# A minibinder against a bacterial prolyl isomerase

A proline stood out at this site, set among glycines in a loop where the neighboring side chains were small or aliphatic. Nearby lay tyrosines, a phenylalanine and some acidic residues. The target was a bacterial peptidyl-prolyl cis-trans isomerase, possibly a single domain of the full protein.

Target sequence: MQELQVEKTQHGQGVQAEKGKMVRVHYVGMLQDGTKFDSSRDRGEPIEFPLGVGYVIPGWDQGIAQLRVGDHARLTIPPHLGYGAGGVPGAIPPNATLIFDVELVDVR

Starting binder, an 85-residue minibinder: QYDFDMSDEDLEKLSEENNVEIIDFIAVEIKKLIYFFLIWKQDGKYYVALFVSKKKKATTPLMVKEFDSLDDVYDFIEDILEKQQ

In silico complex, binder last:
Amino acid sequence: MQELQVEKTQHGQGVQAEKGKMVRVHYVGMLQDGTKFDSSRDRGEPIEFPLGVGYVIPGWDQGIAQLRVGDHARLTIPPHLGYGAGGVPGAIPPNATLIFDVELVDVR
Amino acid sequence: QYDFDMSDEDLEKLSEENNVEIIDFIAVEIKKLIYFFLIWKQDGKYYVALFVSKKKKATTPLMVKEFDSLDDVYDFIEDILEKQQ
Repeated sequence: MQELQVEKTQHGQGVQAEKGKMVRVHYVGMLQDGTKFDSSRDRGEPIEFPLGVGYVIPGWDQGIAQLRVGDHARLTIPPHLGYGAGGVPGAIPPNATLIFDVELVDVR
Repeated sequence: QYDFDMSDEDLEKLSEENNVEIIDFIAVEIKKLIYFFLIWKQDGKYYVALFVSKKKKATTPLMVKEFDSLDDVYDFIEDILEKQQ
């Protein structure tokens, strides 16, 4: 069973992400074959959510918690930390490994 | 990508293409955000996916949860929505 991989690709100087805080994140989501399935950058606005409380898939909660504002990272998320065996009909296939290029934009 | 007003035909096609039983698709607007819930049954379990969007089509679910019963799915949905009000 693979583990979450977090590879920082740019280092920021801002506030460390912290469980229970609101975070704003830009992302590009891809399947392992390179197929892009979503991007907040295409929408021009980061998403905002409370970190570490199960509001997003576990791979995001665990991966983004390791970042500080201004960091860019690639998250490689195994299925059990993503959308699992069920996937999401019409969007994410079953047992998908996910790749997210993320930027932590803000912590409040 | 999921449109807010998917037709019954769209849902049936989704069910057939993914070999699942789509049970419901719920959209609720709270404070200018639209919360989308896709609910389906597969292999004796019930699943719900949450999407949140400002006026754009839903694209990637924020999370997916598995439950043993449909009542638990609707309880979860109610809890999410109450916290947003």

Every structure and every change in binding described here was computed, not measured. Each trial mutated the current lead, the best design up to that point, and was compared with it.

## The aromatic pocket and the proline loop

Trial 1 made Tyr35→Leu in the binder's second strand and Thr60→Ile in a loop. The starting design could not be placed reliably on the target, so neither old residue had known contacts. The predicted hold on the target became neither tighter nor looser, and the lead stayed. Leu35 found no lasting partner. Ile60 lay against the target's Tyr27, Phe37, Asp38, Tyr83 and Phe100, with a backbone hydrogen bond to Asp38. Reaching this aromatic pocket was evidently not enough.

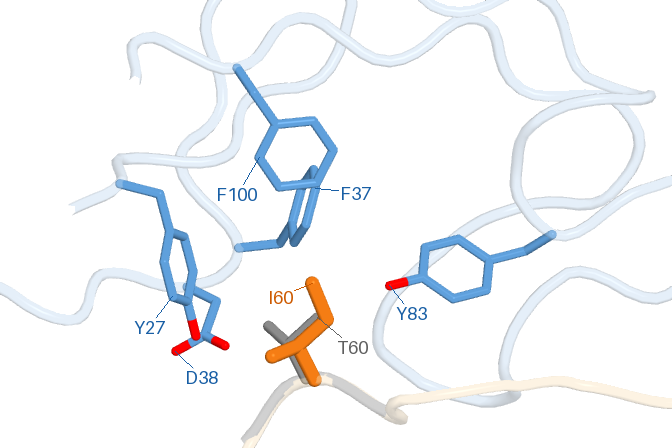
Thr60→Ile near the target's Tyr27, Phe37, Asp38, Tyr83 and Phe100, with the old side chain gray, the new one orange and target residues blue. In every panel, a dashed line is a polar contact in that particular model; the discussion ignores those that don't recur across predictions.

Trial 2 made Tyr2→Phe near the binder's N terminus, where the tyrosine's contacts were likewise unknown. Predicted affinity improved greatly, and the variant became the current lead. Phe2 rested on the target's Gly90 and Ala91. Glycine leaves the backbone exposed, offering a surface for a flat ring. Only a hydroxyl had been removed, so this spot probably suited a ring with no polar tip to accommodate.

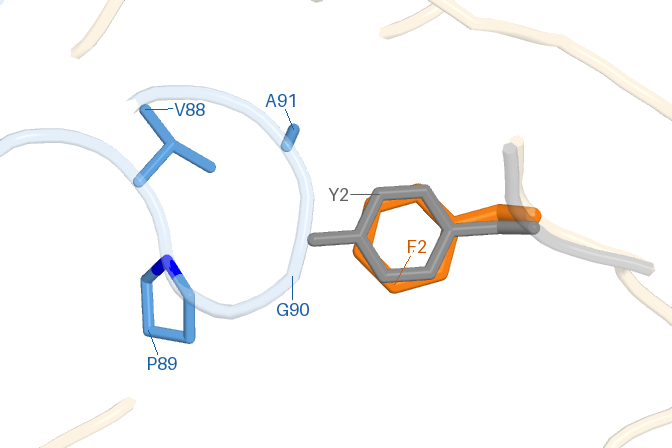
Tyr2→Phe beside the target loop from Val88 to Ala91.

Trial 3 combined Phe2→Tyr with Gln84→Asn in the binder's second helix. Phe2 had covered the target's Gly90 and Ala91, while Gln84 had grazed its Tyr55. The variant was predicted to bind more weakly and was dropped. Tyr2 kept the ring's contacts and hydrogen-bonded to the backbone of target Pro89, and Asn84 still only brushed Tyr55. Binder Leu62 gained contact with target Val56, but binder Leu38 and Ala49 lost Pro89 and Val88, respectively. The hydroxyl may have disturbed the loop's seating, although the two mutations were not separated.

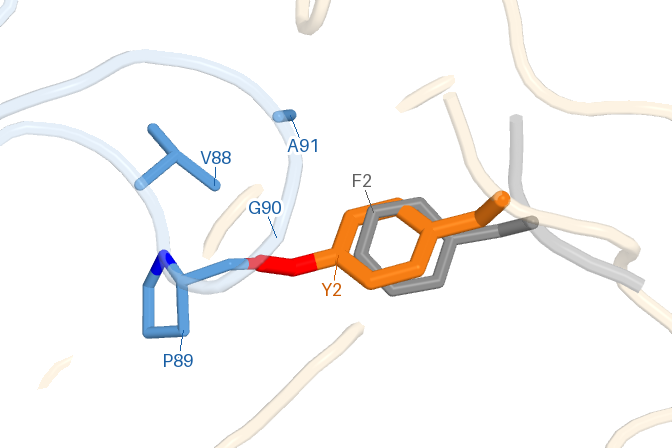
Phe2→Tyr with the target's Val88, Pro89, Gly90 and Ala91.

## The fourth strand and its flanking loops

Trial 4 made Leu50→Phe in the binder's third strand and Met63→Ser in its fourth. Both old residues had touched the target's Tyr55, and Met63 had also touched Val56. Together, the mutations were expected to improve binding, and both entered the lead. Phe50 stayed against Tyr55, while Ser63 hydrogen-bonded to that residue's backbone and still met Val56. An aromatic partner for the tyrosine and a short polar side chain for its backbone were both plausible gains, but neither was tested alone.

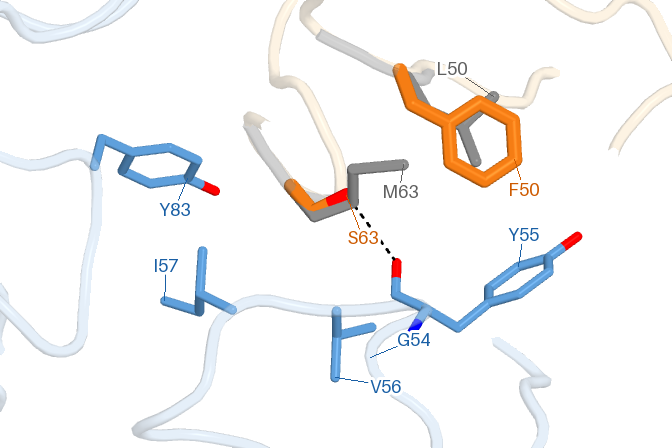
Met63→Ser and Leu50→Phe near the target's Gly54, Tyr55, Val56, Ile57 and Tyr83.

Trial 5 paired Gln1→Ile with Pro61→Asn, just before the binder's fourth strand. Gln1 had skimmed target Gly90. Pro61 had nestled against the target's Tyr83, Val88 and Ile92, its backbone hydrogen-bonded to Tyr83. The variant seemed, in the prediction, to bind far less strongly and was discarded. It no longer had a dependable position on the target. Proline supplies both a nonpolar ring and a constrained backbone, so its loss was the likelier cause, though Ile1 could have contributed.

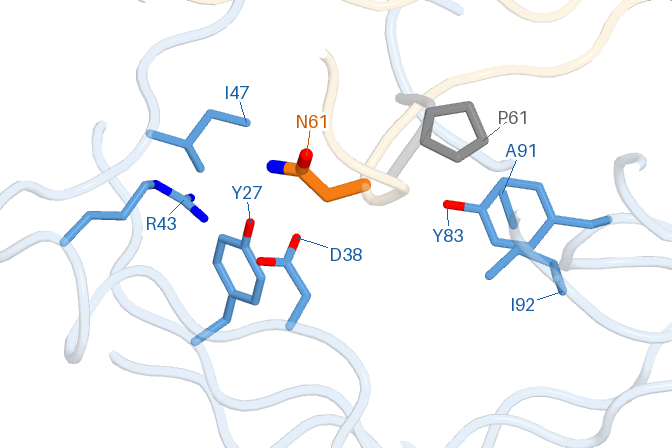
Pro61→Asn, with the variant laid onto the earlier design's pose, among target residues including Tyr83, Ala91 and Ile92.

Trial 6 made Lys55→Arg in a binder loop, where the lysine had no consistent contact with the target. The modelled grip was essentially unchanged, and the lead was kept. Arg55 just reached the target's Arg43. Exchanging one positive side chain for another at the fringe apparently mattered little.

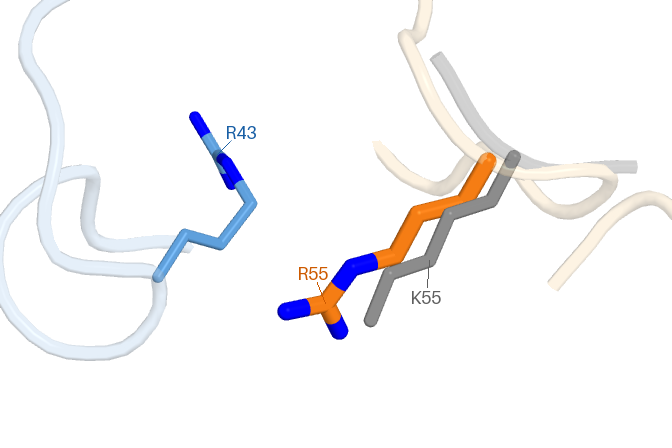
Binder Lys55→Arg near the target's Arg43.

Trial 7 made Lys55→Arg again, now with Val64→Ile in the binder's fourth strand. Lys55 had lacked a stable partner, and Val64 had touched the target's Tyr83 and Val88. Predicted affinity rose, and both mutations were carried forward. Arg55 held no steady contact, Ile64 lay against Tyr83 alone, and binder Pro61 lost target Ile92. Because Arg55 by itself had been neutral, Ile64 was probably responsible, alone or in combination with it. Its extra carbon may have fitted Tyr83 better, but the contacts did not explain the gain.

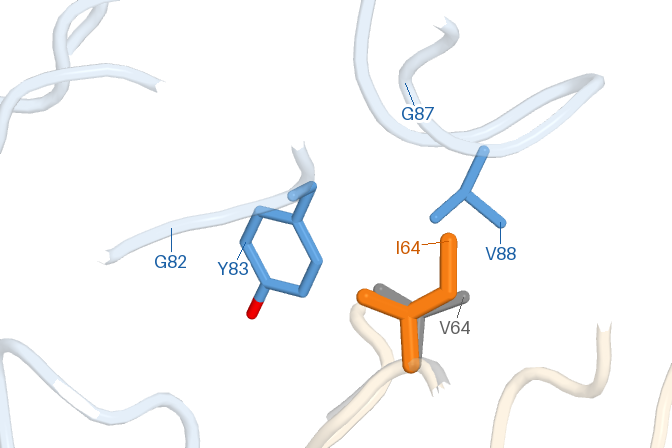
Val64→Ile beside the target's Gly82, Tyr83, Gly87 and Val88.

## The surface facing Gly90

Trial 8 made Phe2→Tyr together with Gln42→Lys in the binder's second strand. Phe2 had sat on target Gly90, and Gln42 had lightly touched Gly86. Against the current lead, this variant was computed to bind much more weakly, and it was set aside. Tyr2 again covered Gly90 and Ala91 and hydrogen-bonded to the Pro89 backbone, while Lys42 had no regular partner. Lys42 could have shared the blame, but tyrosine had now trailed phenylalanine in every comparison.

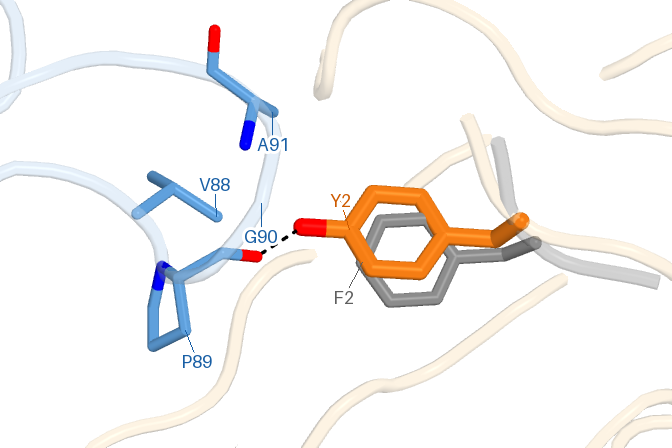
Phe2→Tyr against the target's Val88, Pro89, Gly90 and Ala91.

Trial 9 made Phe2→Trp alone, replacing the binder ring that lay on target Gly90. The prediction was that binding would be severely compromised, so Phe2 remained. Trp2 touched both Gly90 and Ala91, yet the broader contact did not help. Tryptophan and tyrosine are both larger than phenylalanine and both carry a polar group, suggesting that this position tolerated little added bulk or polarity.

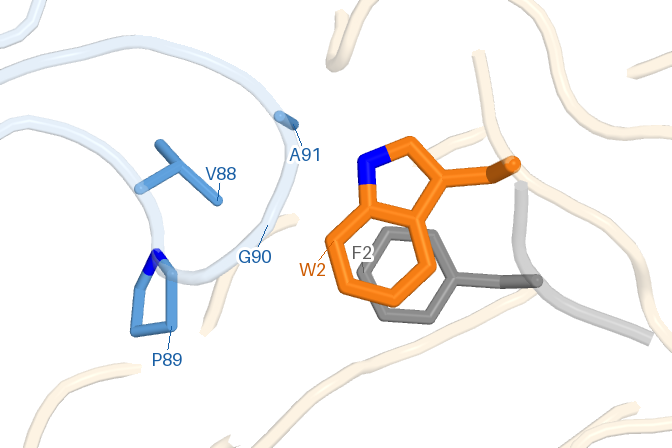
Phe2→Trp with the target's Val88, Pro89, Gly90 and Ala91.

## Strand pairing and the rims of the site

Trial 10 made Leu62→Phe and Ile64→Glu in the binder's fourth strand. Leu62 had touched the target's Tyr55 and Val56 and paired backbone to backbone with Ile57. Ile64 had leaned on target Tyr83. The variant appeared in the model to bind far less strongly and was not kept. Phe62 left Ile57 and instead met Tyr83 and Val88, with a backbone hydrogen bond to Tyr83. These had been Pro61's contacts, which suggested that the strand had slipped. Glu64 stayed on Tyr83, where partly burying a charge may also have been costly.

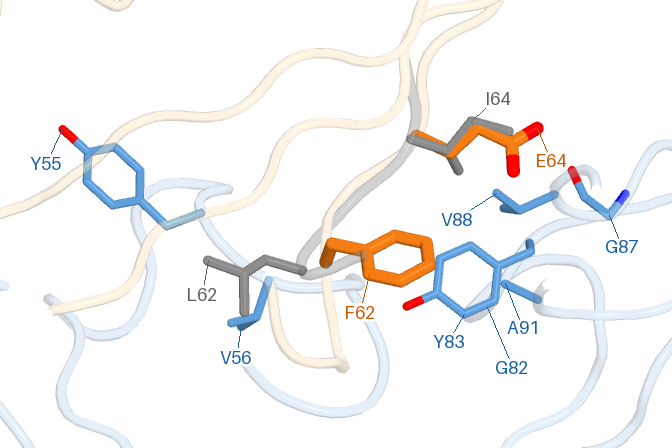
Leu62→Phe and Ile64→Glu among target residues including Tyr55, Val56, Tyr83 and Val88.

Trial 11 made Leu14→Val in the binder's first helix, where the leucine had pressed on target Pro89. The predicted hold loosened, and Leu14 was retained. Val14 still touched Pro89. Being shorter, it probably covered the proline less snugly, and valine is also less comfortable in a helix.

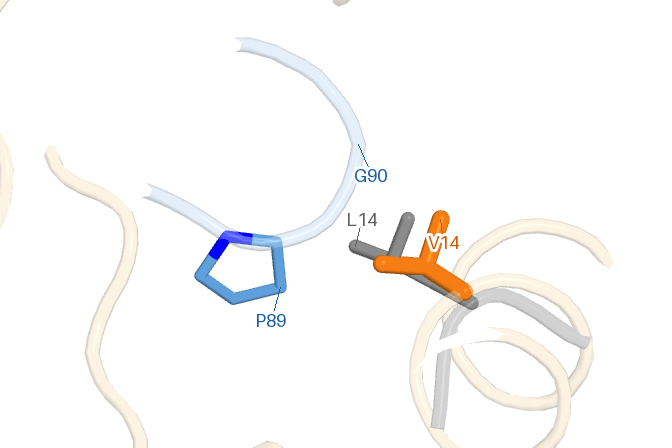
Leu14→Val beside the target's Pro89 and Gly90.

Trial 12 combined binder Thr60→Phe and Ser63→Met. Thr60 had touched the target's Phe37 and Asp38 and hydrogen-bonded to Asp38, while Ser63 had lain against Val56. Computed affinity diminished, and the lead stood. Phe60 reached the target's Tyr27, Phe37, Asp38, Tyr83, Ile92 and Phe100, and Met63 touched Tyr55 and Val56. Binder Pro61 regained Ile92. However, the hydrogen bond to Asp38 vanished, as did one from binder Lys65 to the target's Gly54 backbone. The added packing perhaps failed to repay these polar losses, though either mutation could have been at fault.

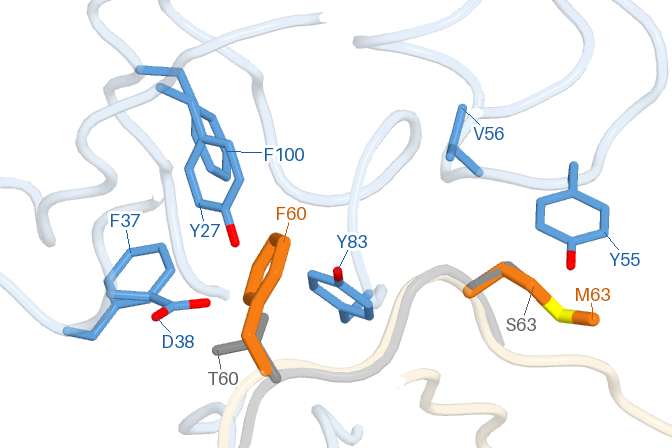
Thr60→Phe and Ser63→Met with the target's Tyr27, Phe37, Asp38, Tyr55, Val56, Tyr83 and Phe100.

Trial 13 made Asp3→Asn near the binder's N terminus and Asn18→Tyr in its first helix. Asp3 had no persistent contact, and Asn18 had touched target Pro89. The variant and the lead were predicted to bind about equally, so neither mutation was adopted. Asn3 remained unengaged, while Tyr18 spread over Pro89 and Gly90. This edge of the interface seemed to have room for a ring without rewarding it.

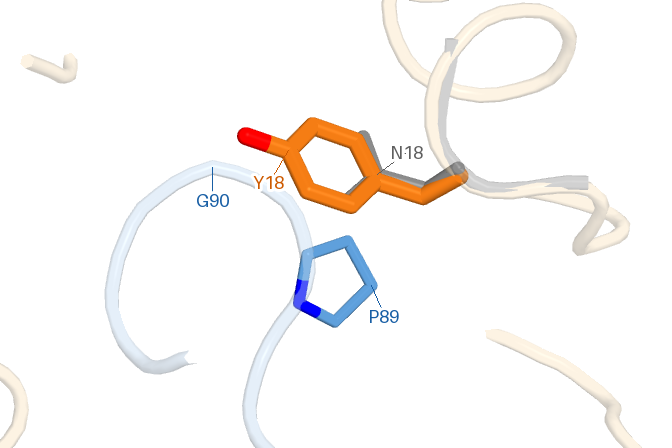
Asn18→Tyr near the target's Pro89 and Gly90.

Trial 14 made binder Pro61→Met and Leu62→Trp. Pro61 had touched the target's Tyr83 and Val88, with a backbone hydrogen bond to Tyr83. Leu62 had met Tyr55 and Val56 and paired with Ile57. Binding was expected to suffer greatly, and the variant was rejected. Met61 moved among the target's Tyr27, Ile57, Trp60 and Phe100, its backbone bonding to Asp38, while Trp62 took over the proline's contacts.

Binder Asn18 gained a hydrogen bond to the Gly90 backbone, and Ser63 gained packing with Tyr55. Meanwhile, binder Ala49, Thr60 and Lys65 lost their links to target Val88, Phe37 and Gly54, respectively. As in trial 10, an aromatic residue at 62 accompanied an apparent slip of the strand.

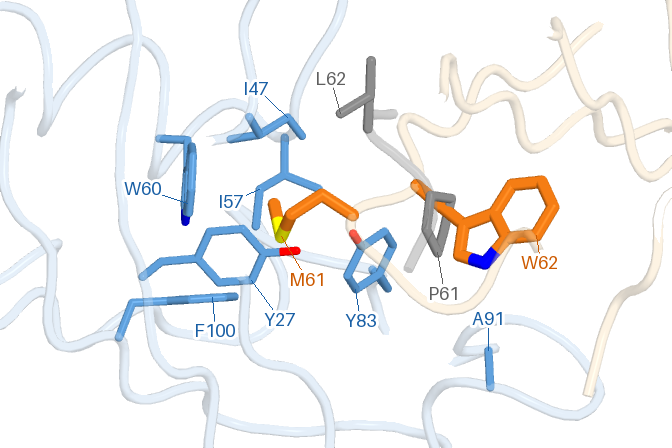
Pro61→Met and Leu62→Trp, with the old binder laid onto the new pose, among target residues including Tyr27, Ile57, Trp60, Tyr83 and Phe100.

## Around the target's Tyr55

Trial 15 made Lys54→Arg in a binder loop, along with Leu62→Ile. Lys54 had formed a salt bridge with target Glu45, and Leu62 had touched Tyr55 and Val56 while pairing with Ile57. The variant seemed, by prediction, to bind about as strongly as the lead, which stayed in place. Arg54 kept the salt bridge and also lay against Glu45. Ile62 lost Val56 but kept Tyr55 and the pairing, and binder Pro61 recovered target Ile92. Preserving charge and aliphatic size probably preserved what mattered.

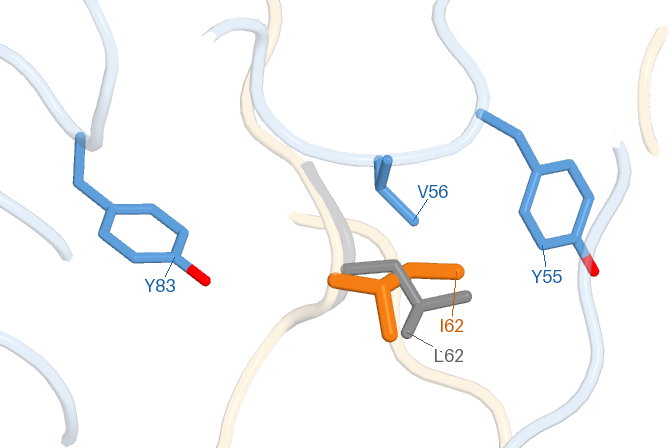
Leu62→Ile beside the target's Tyr55, Val56 and Tyr83.

Trial 16 made binder Phe50→Trp and Leu62→Ala. Both old side chains had touched target Tyr55, and Leu62 had also met Val56 and paired with Ile57. The modelled hold was looser, and both mutations were dropped. Trp50 remained on Tyr55. Ala62 kept the backbone pairing but lost the side-chain packing, and binder Lys65 lost its bond to target Gly54. Alanine was probably too small to support this edge, although Trp50 may also have fitted poorly.

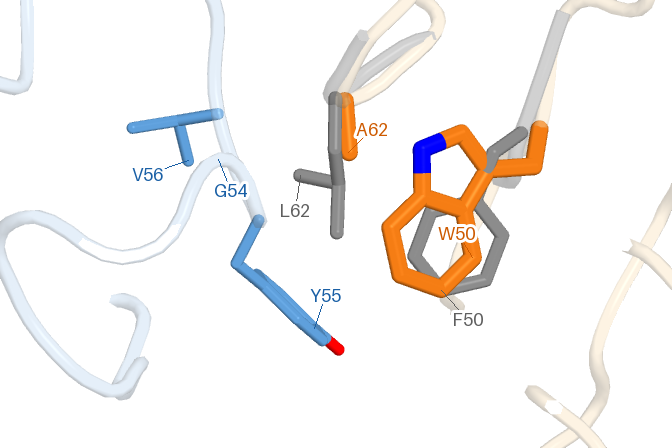
Leu62→Ala and Phe50→Trp near the target's Gly54, Tyr55 and Val56.

Trial 17 paired Thr59→Lys in a binder loop with Gln84→Asn in the second helix. Thr59 had grazed the target's Phe37 and Ala91, and Gln84 had no steady partner in this lead. Predicted affinity improved, and both mutations were kept. Lys59 made the same faint contacts, while Asn84 hydrogen-bonded to target Tyr55. Binder Ile80 now met Tyr55 too, and Ile64 gained target Val88. The shorter amide may have helped seat the helix, but Lys59 could not be excluded. In trial 3, alongside Tyr2 in an earlier lead, Asn84 had formed no such bond.

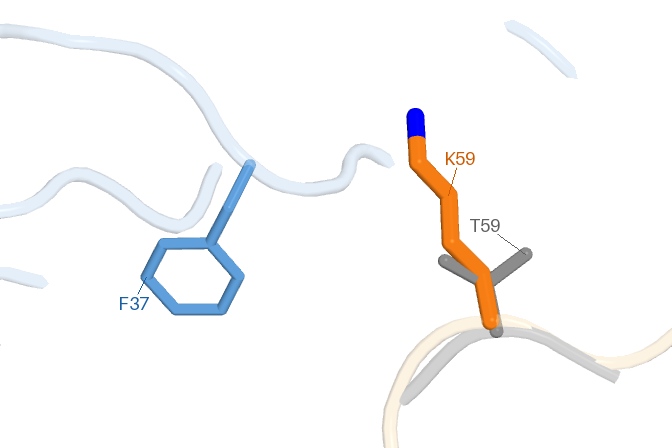
Thr59→Lys near the target's Phe37.

## The interface as a whole

The trial 17 variant was the best overall, with a confidently modelled interface and far better predicted binding than the start. It carried Tyr2→Phe, Leu50→Phe, Lys55→Arg, Thr59→Lys, Met63→Ser, Val64→Ile and Gln84→Asn.

Final binder: QFDFDMSDEDLEKLSEENNVEIIDFIAVEIKKLIYFFLIWKQDGKYYVAFFVSKRKKAKTPLSIKEFDSLDDVYDFIEDILEKNQ

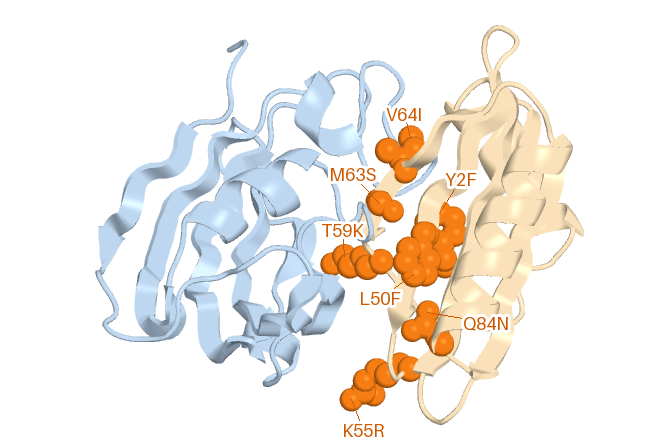
The whole final complex, with the target pale blue, the binder pale orange and side chains that differ from the start as orange spheres.

The predictions favored a largely nonpolar cradle for the target's proline loop. Binder Leu14, Asn18, Val20, Ile22, Leu38 and Trp40 surrounded Pro89, Trp40 and Ala49 met Val88, and Phe2 covered Gly90. The clearest single preferences were phenylalanine at 2 and leucine over valine at 14.

They also favored keeping the binder's fourth strand in register. That meant proline at 61 and isoleucine at 64 against target Tyr83 and Val88, leucine or isoleucine at 62 paired with Ile57, and a small polar serine at 63. Binder Phe50, Ile80 and Asn84 gathered around target Tyr55. Binder Thr60, a positive residue at 54 and Lys65 supplied polar links to target Asp38, Glu45 and Gly54, respectively. Most of these choices were tested only in pairs, and some not at all.

The predictions disfavored tyrosine or tryptophan at binder position 2. They also ran against variants that replaced Pro61, put an aromatic residue or alanine at 62, or placed glutamate at 64. Pushing larger hydrophobic side chains into the target's aromatic pocket brought no predicted gain in any combination tried.